Side-chain replacements in a nanobody designed against a YolD-like protein

The target is a YolD-like family protein from Holdemanella, possibly a single domain of it: KNFKEMIQECEVEIVSPRILSQDDYEILNKRVHEIQKGKLVTIEYYDRINYKRITGVVSKINLDTQILQIVKTKINLKQISYIQLEE

The starting binder is a nanobody, numbered sequentially along its chain: QVQLVESGGGLVQAGGSLRLSCAASGFTSSNYYMHWYRQAPGKEREWVAAISSSGSSTHYADSVKGRFTISRDNAKNTVYLQMNSLKPEDTAVYYCNVAEFSGYTLGEFYWGQGTQVTVSS

Predicted structure:
Amino acid sequence: KNFKEMIQECEVEIVSPRILSQDDYEILNKRVHEIQKGKLVTIEYYDRINYKRITGVVSKINLDTQILQIVKTKINLKQISYIQLEE
Amino acid sequence: QVQLVESGGGLVQAGGSLRLSCAASGFTSSNYYMHWYRQAPGKEREWVAAISSSGSSTHYADSVKGRFTISRDNAKNTVYLQMNSLKPEDTAVYYCNVAEFSGYTLGEFYWGQGTQVTVSS
């Protein structure tokens, strides 16, 4: 059973992804390389159902495995649509 | 498929120069910030420099500012790192990195295999 079929069975509505402008993508790419452990960040990511947003202090970031961790939440970098470095 | 190939590394005496290249191919989109990273034995991978897709914006880590220059030739899909006044602490494997834009998220990250730079004292 694939992801789309599971969503239909649970009657969950899927939010369509929003297209990023060229400028938005370049800012996003630059910012992902500025994230460091201990930074306070706001991250938006798309999980194939909806956009989720989390603000918190970065516990770990690994560009090789492409995992960003904020407290206990792990986010795959490729799903990120927005980054704000607070302060 | 996306491929990044670094070249130009080698052994050089302190005070010398090297020019690294990163040739990119297989991308379905042309809009990349390209980054150089380096990793010395036993250390975490360290960001070195970045260049925007047009080449108009460049950024450098403090440890290399004034000594390294990043540039690109978009006709050849190649980014360069000119390294001058090399120091033994610049010894590392140098990697290039790019993310393939997906249209709505950051997209898949790609790394080259790296090129070794060794600076002897």

All structures and binding effects described here are computed, and would need to be confirmed by experiment.

With N31Y+L106Y, the binder is predicted to grip the target better than the starting design. In CDR1, Tyr31 packs against target Gln22, to which Asn31 hydrogen-bonds. In CDR3, Tyr106 keeps the leucine's contacts with target Leu28, Asn29, Val32 and Leu77, reaches Tyr25 and hydrogen-bonds to Asn29, but gives up the backbone bond to Ile80. Broader packing may outweigh this and the hydrogen bonds lost elsewhere. The variant becomes the parent.

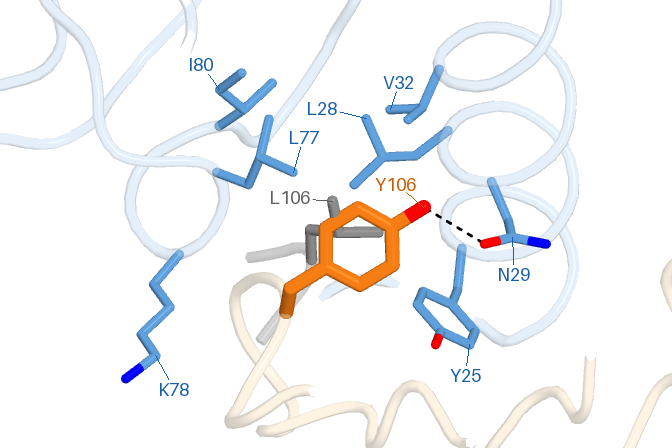
L106Y among target Tyr25, Leu28, Asn29, Val32 and Leu77, with the old side chain gray, the new one orange and target residues blue. Here and below, any dashes link polar atoms that lie close in one sampled model; the discussion ignores those that don't recur across predictions.

Taken together, Y33D+Y104L appears to disfavor binding strongly in the model. The parent's Tyr33 (CDR1) rests on target Tyr25, Glu26 and Asn29, and its Tyr104 (CDR3) on the Pro17–Arg18–Ile19 loop. The variant has no reliable placement, so its contacts are unknown, though an aspartate near Glu26 could be repelled.

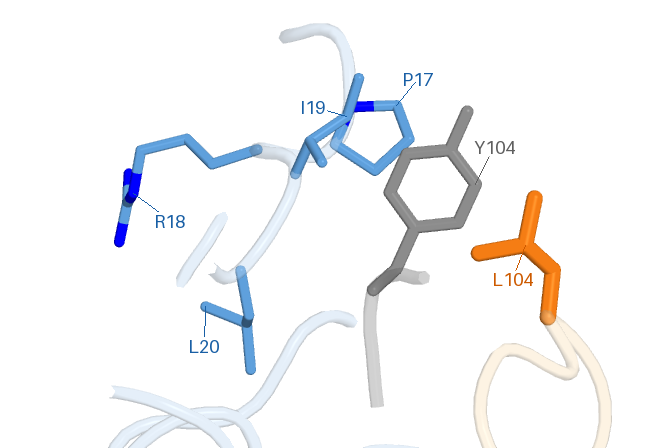
Y104L beside target Pro17 to Leu20, with the variant overlaid on the parent's pose.

The predicted outcome for Y33T+Y106G, relative to the parent, is a large loss. No dependable complex emerges. Threonine shrinks the binder's cover over target Tyr25, Glu26 and Asn29, while glycine presumably leaves the hydrophobic patch of Leu28, Val32 and Leu77 unfilled.

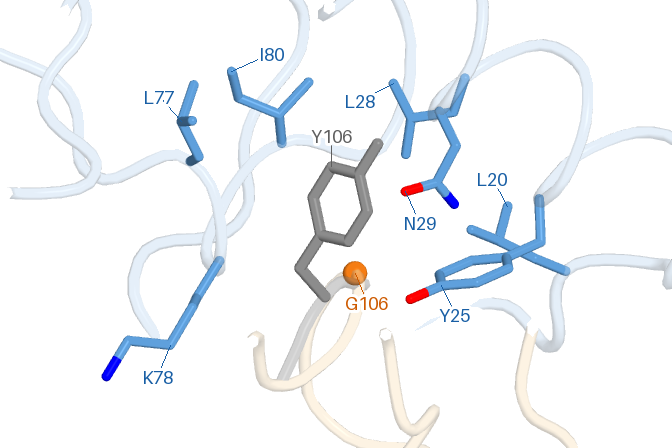
Y106G near target Tyr25, Leu28, Asn29 and Leu77.

For S57I+Y106W, computed binding deteriorates against the parent. Ser57 in CDR2 only grazes target Glu26, whereas Tyr106 is well embedded in the interface. Tryptophan may be too bulky there, but the variant's position on the target is too uncertain to show it.

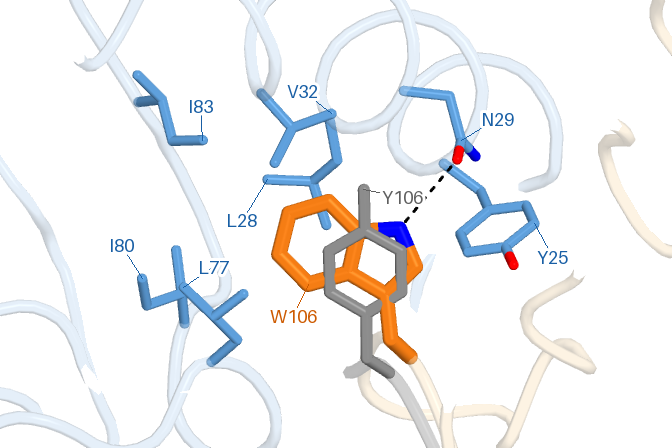
Y106W among target Tyr25, Leu28, Val32, Leu77 and Ile80.

The Y104L+G107Q+F109Y variant is predicted to bind far worse and is dropped. In the parent, the backbones of CDR3 residues Gly107 and Phe109 hydrogen-bond to target Gln66, and the Phe109 ring lies against Gln66 and Leu77. The variant docks unconvincingly, perhaps because replacing glycine restricts the loop or because leucine covers Pro17 to Ile19 poorly.

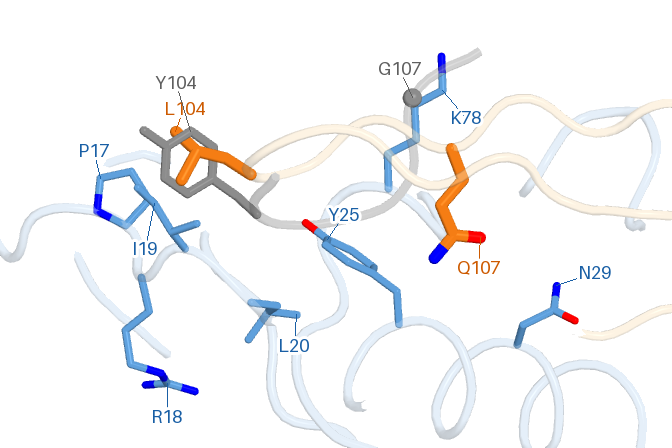
Y104L and G107Q with target Pro17 to Leu20, Tyr25, Asn29 and Lys78.

When Y33S+E100Y+Y104A is present, the binder's hold is expected to loosen greatly. No trustworthy pose results. The rings that cover target Tyr25, Glu26 and Asn29 and the Pro17 loop are both removed, and a new ring at CDR3 position 100, where glutamate merely brushes Tyr25, apparently does not compensate.

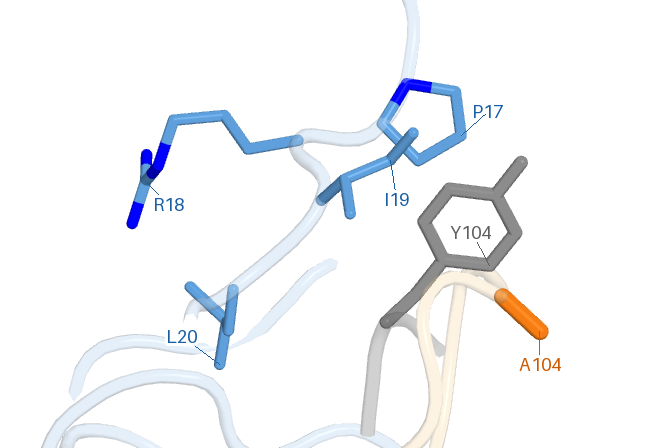
Y104A beside target Pro17, Arg18, Ile19 and Leu20.

With Y32M+Y104F, the binder is predicted to grip the target worse. Neither tyrosine nor methionine at CDR1 position 32 makes a steady contact, and Phe104 meets target Pro17, Arg18 and Ile19 as Tyr104 does. The contacts do not explain the loss.

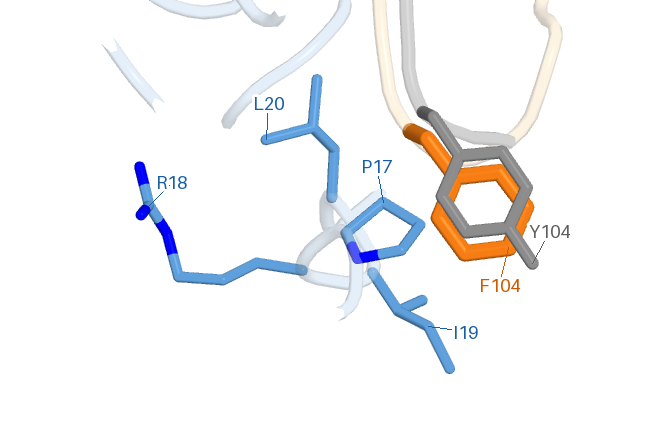
Y104F beside target Pro17, Arg18, Ile19 and Leu20.

As a pair, Y31D+F101R appears to disfavor binding in the calculation. Asp31 scarcely reaches target Gln22, on which Tyr31 packs. Arg101 in CDR3 hydrogen-bonds to Gln22 and stays against Tyr25, but lacks the phenylalanine's contact with Leu20, and binder Tyr104 slips off Arg18. The new bond seemingly fails to repay the lost packing.

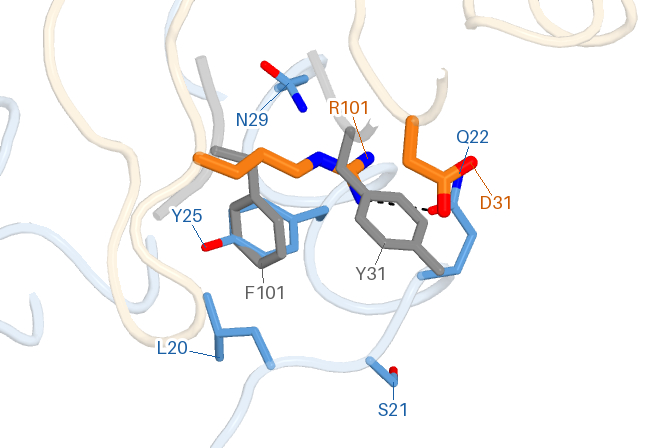
F101R and Y31D near target Leu20, Gln22 and Tyr25.

The computed outcome for E100F+Y106V+E108Q, compared with the parent, is a heavy loss. The binding mode is unresolved. Phe100 replaces a marginal contact with target Tyr25, valine may be too short to span Leu28, Val32 and Leu77, and neutral Gln108 cannot form the salt bridge that Glu108 makes with Lys78.

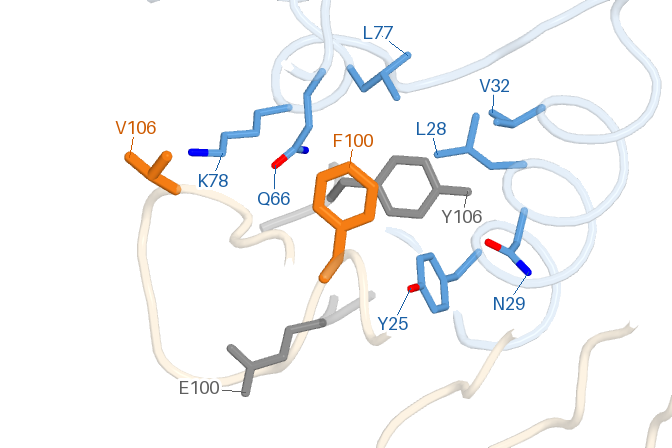
Y106V and E100F near target Tyr25, Leu28, Val32 and Leu77, with the variant overlaid on the parent's pose.

For A99I+F101S+Y106L, predicted binding improves greatly over the parent. The restored Leu106 packs on target Leu28, Val32 and Leu77 and regains the backbone bond to Ile80. Its backbone also bonds to Tyr25, and that of binder Gly107 pairs with the backbone of target Lys78. Ile99 keeps the alanine's backbone bond to Tyr25, and Ser101 still touches Tyr25 while releasing Leu20. CDR3 may now sit more snugly along the target's main chain, although no one replacement can be credited. This variant becomes the parent.

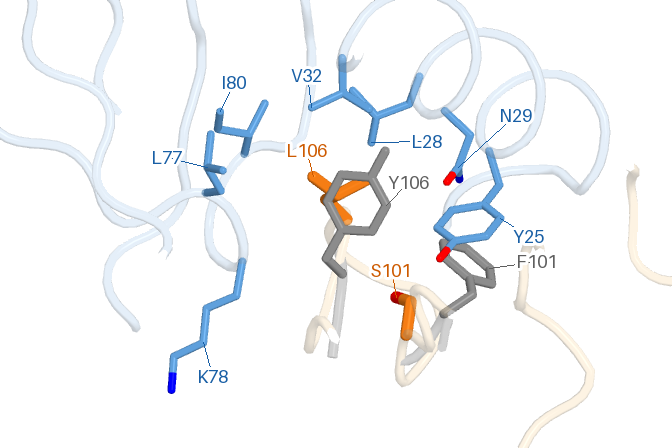
Y106L and F101S with target Tyr25, Leu28, Val32, Leu77, Lys78 and Ile80.

The I99K+L106F variant is expected to bind far worse and is set aside. Lys99 loses the backbone bond to target Tyr25 and only skims Asn29 and Val32. Phe106 keeps the bond to Ile80 and touches Asn29 and Lys78, but leaves Leu77 and Tyr25, and binder Tyr31 also leaves Tyr25. Since tyrosine is tolerated at 106 in an earlier parent, the ring alone may not be responsible, and a charge beside Val32 is a plausible cost.

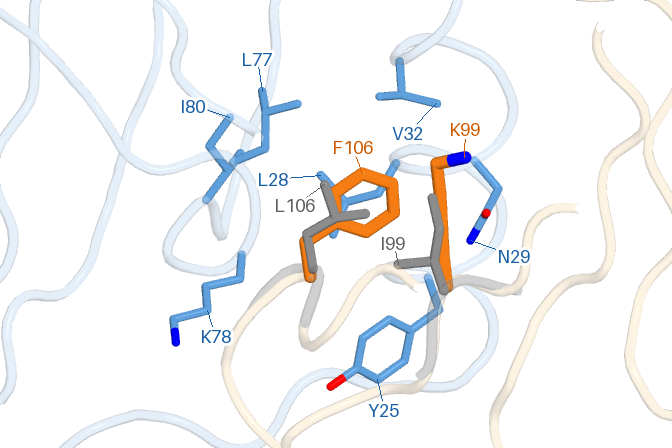
L106F and I99K with target Tyr25, Leu28, Asn29, Val32, Leu77 and Ile80.

Once S30Q+L106P is introduced, the modelled hold loosens sharply. The variant cannot be placed with confidence. Ser30 in the parent's CDR1 hydrogen-bonds to target Gln22, and Leu106 bonds through its backbone to Tyr25 and Ile80. Proline has no amide hydrogen and constrains the chain, so it could disrupt that backbone bonding.

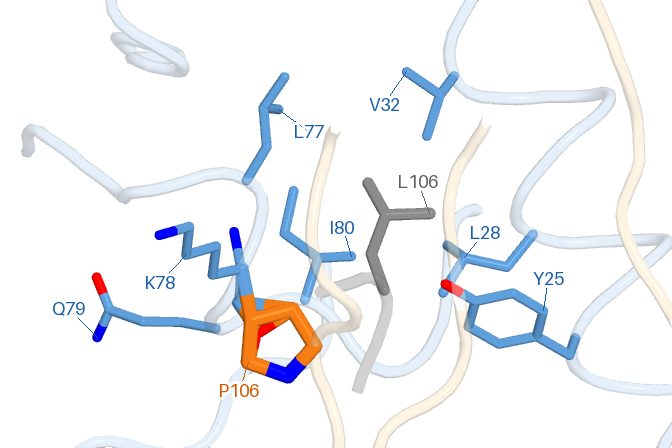
L106P among target Tyr25, Leu28, Val32, Leu77 and Ile80.

With Y31P+Y104T, the binder's predicted grip is worse. Tyr31 now packs on target Leu20, Gln22 and Tyr25 and bonds to the Leu20 backbone, whereas Pro31 makes no lasting contact. Thr104 still meets Pro17, Arg18 and Ile19. Hydrogen bonds from binder His35 to Asn29 and from Leu106 to Tyr25 also disappear, but the missing Tyr31 is the most visible cost.

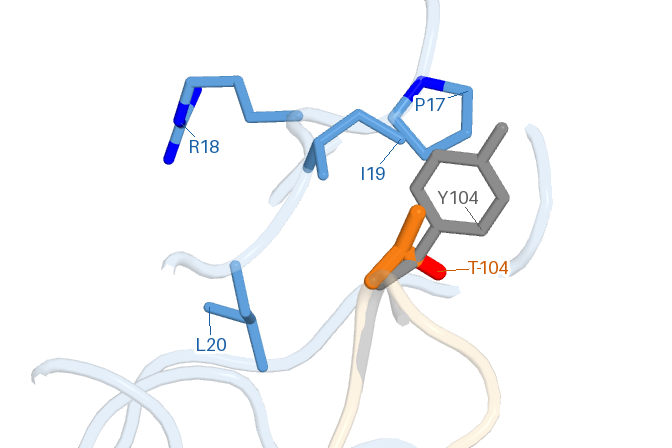
Y104T beside target Pro17, Arg18, Ile19 and Leu20.

Taken jointly, Y33E+L106G is computed to disfavor binding strongly. No credible pose is found. Glutamate would bring like charge toward target Glu26, and glycine strips away the side chain that covers Leu28, Val32 and Leu77. Either could account for the result.

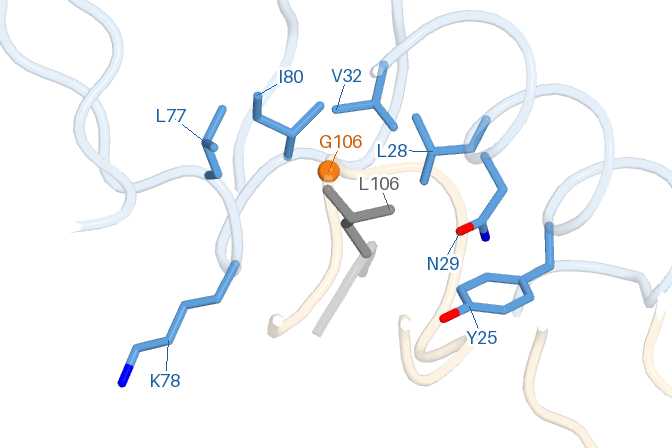
L106G near target Leu28, Val32, Leu77 and Ile80, with the variant overlaid on the parent's pose.

The predicted outcome for S101L+Y104F, measured against the parent, is a loss. Leu101 touches target Tyr25 as serine does, but Phe104 keeps only Pro17 of its loop contacts. Backbone bonds to Tyr25 shift from binder residues 99 and 106 to residues 103 to 105, suggesting a less favorable CDR3 arrangement that a new bond from binder Tyr33 to Glu26 does not offset.

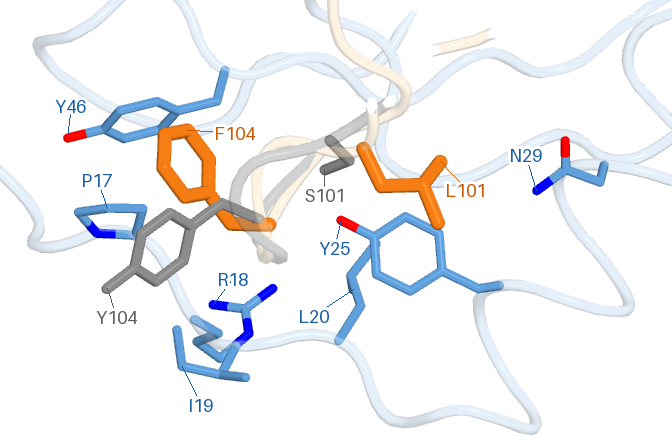
Y104F and S101L near target Pro17 to Leu20, Tyr25 and Asn29.

For Y33V+F109N, computed binding improves over the parent. Val33 retains the packing on target Tyr25, Glu26 and Asn29 and adds a backbone bond to Tyr25, so a ring is not required here. Asn109 gives up Leu77 but stays against Gln66 and hydrogen-bonds to Gln66 and the Leu63 backbone. Binder His35 and Tyr37 both bond to target His33, while some framework packing and the bond from Leu106 to Tyr25 are lost. Better polar pairing may explain the gain, and both replacements are kept.

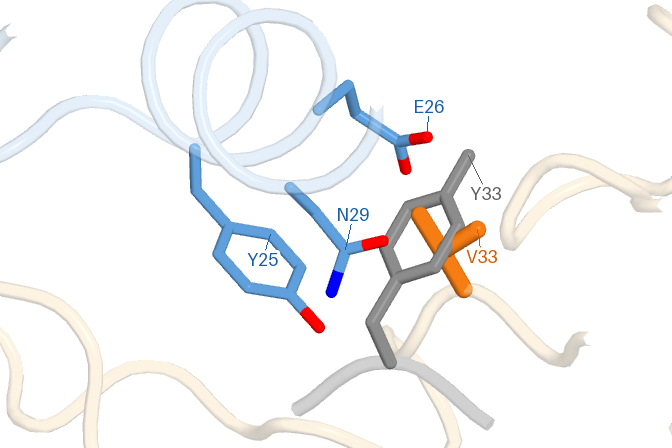
Y33V against target Tyr25, Glu26 and Asn29.

This variant is the best overall. It carries N31Y+Y33V+A99I+F101S+F109N, has a confidently modelled interface, and is predicted to bind far better than the starting design: QVQLVESGGGLVQAGGSLRLSCAASGFTSSYYVMHWYRQAPGKEREWVAAISSSGSSTHYADSVKGRFTISRDNAKNTVYLQMNSLKPEDTAVYYCNVIESSGYTLGENYWGQGTQVTVSS

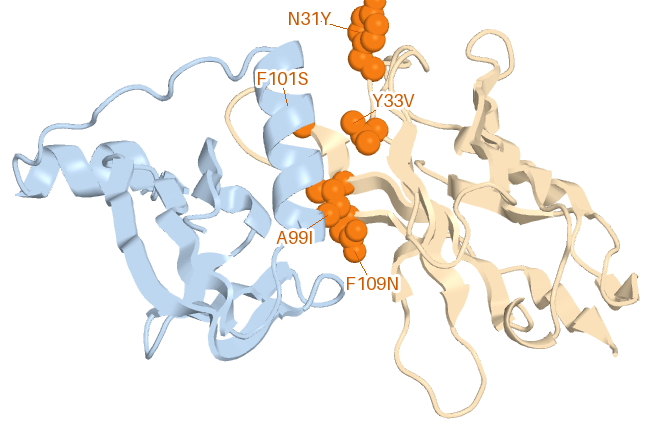
The final complex, with the target pale blue, the binder pale orange and side chains that differ from the start as orange spheres.

Because replacements always come in combination, preferences at single positions are inferences. The predictions favor leucine at binder position 106, covering target Leu28 and Val32 while its backbone pairs with Ile80. Tyrosine is tolerated, but variants with glycine, valine, proline, phenylalanine or tryptophan all fare worse. They also favor Tyr104 on the Pro17 to Ile19 loop, since every variant replacing it loses ground, and Tyr31 against Gln22 over aspartate or proline. Along the target helix bearing Tyr25, Glu26 and Asn29, valine or tyrosine suits position 33, whereas acidic residues, serine and threonine appear only in much poorer variants. Isoleucine at 99 and serine at 101 are favored over the positively charged residues tried there.

Around this packing, the predictions favor polar partners: binder Asn109 for target Gln66 and the Leu63 backbone, Glu108 for Lys78, and Gly107 left unchanged. Binder His35, Tyr37 and Asn97 bond to target His33, and Arg45 pairs with Asp64, although these positions are never varied. The main things to avoid appear to be emptying the hydrophobic patch, placing negative charge beside Glu26, and disturbing the CDR3 backbone where it runs along the target.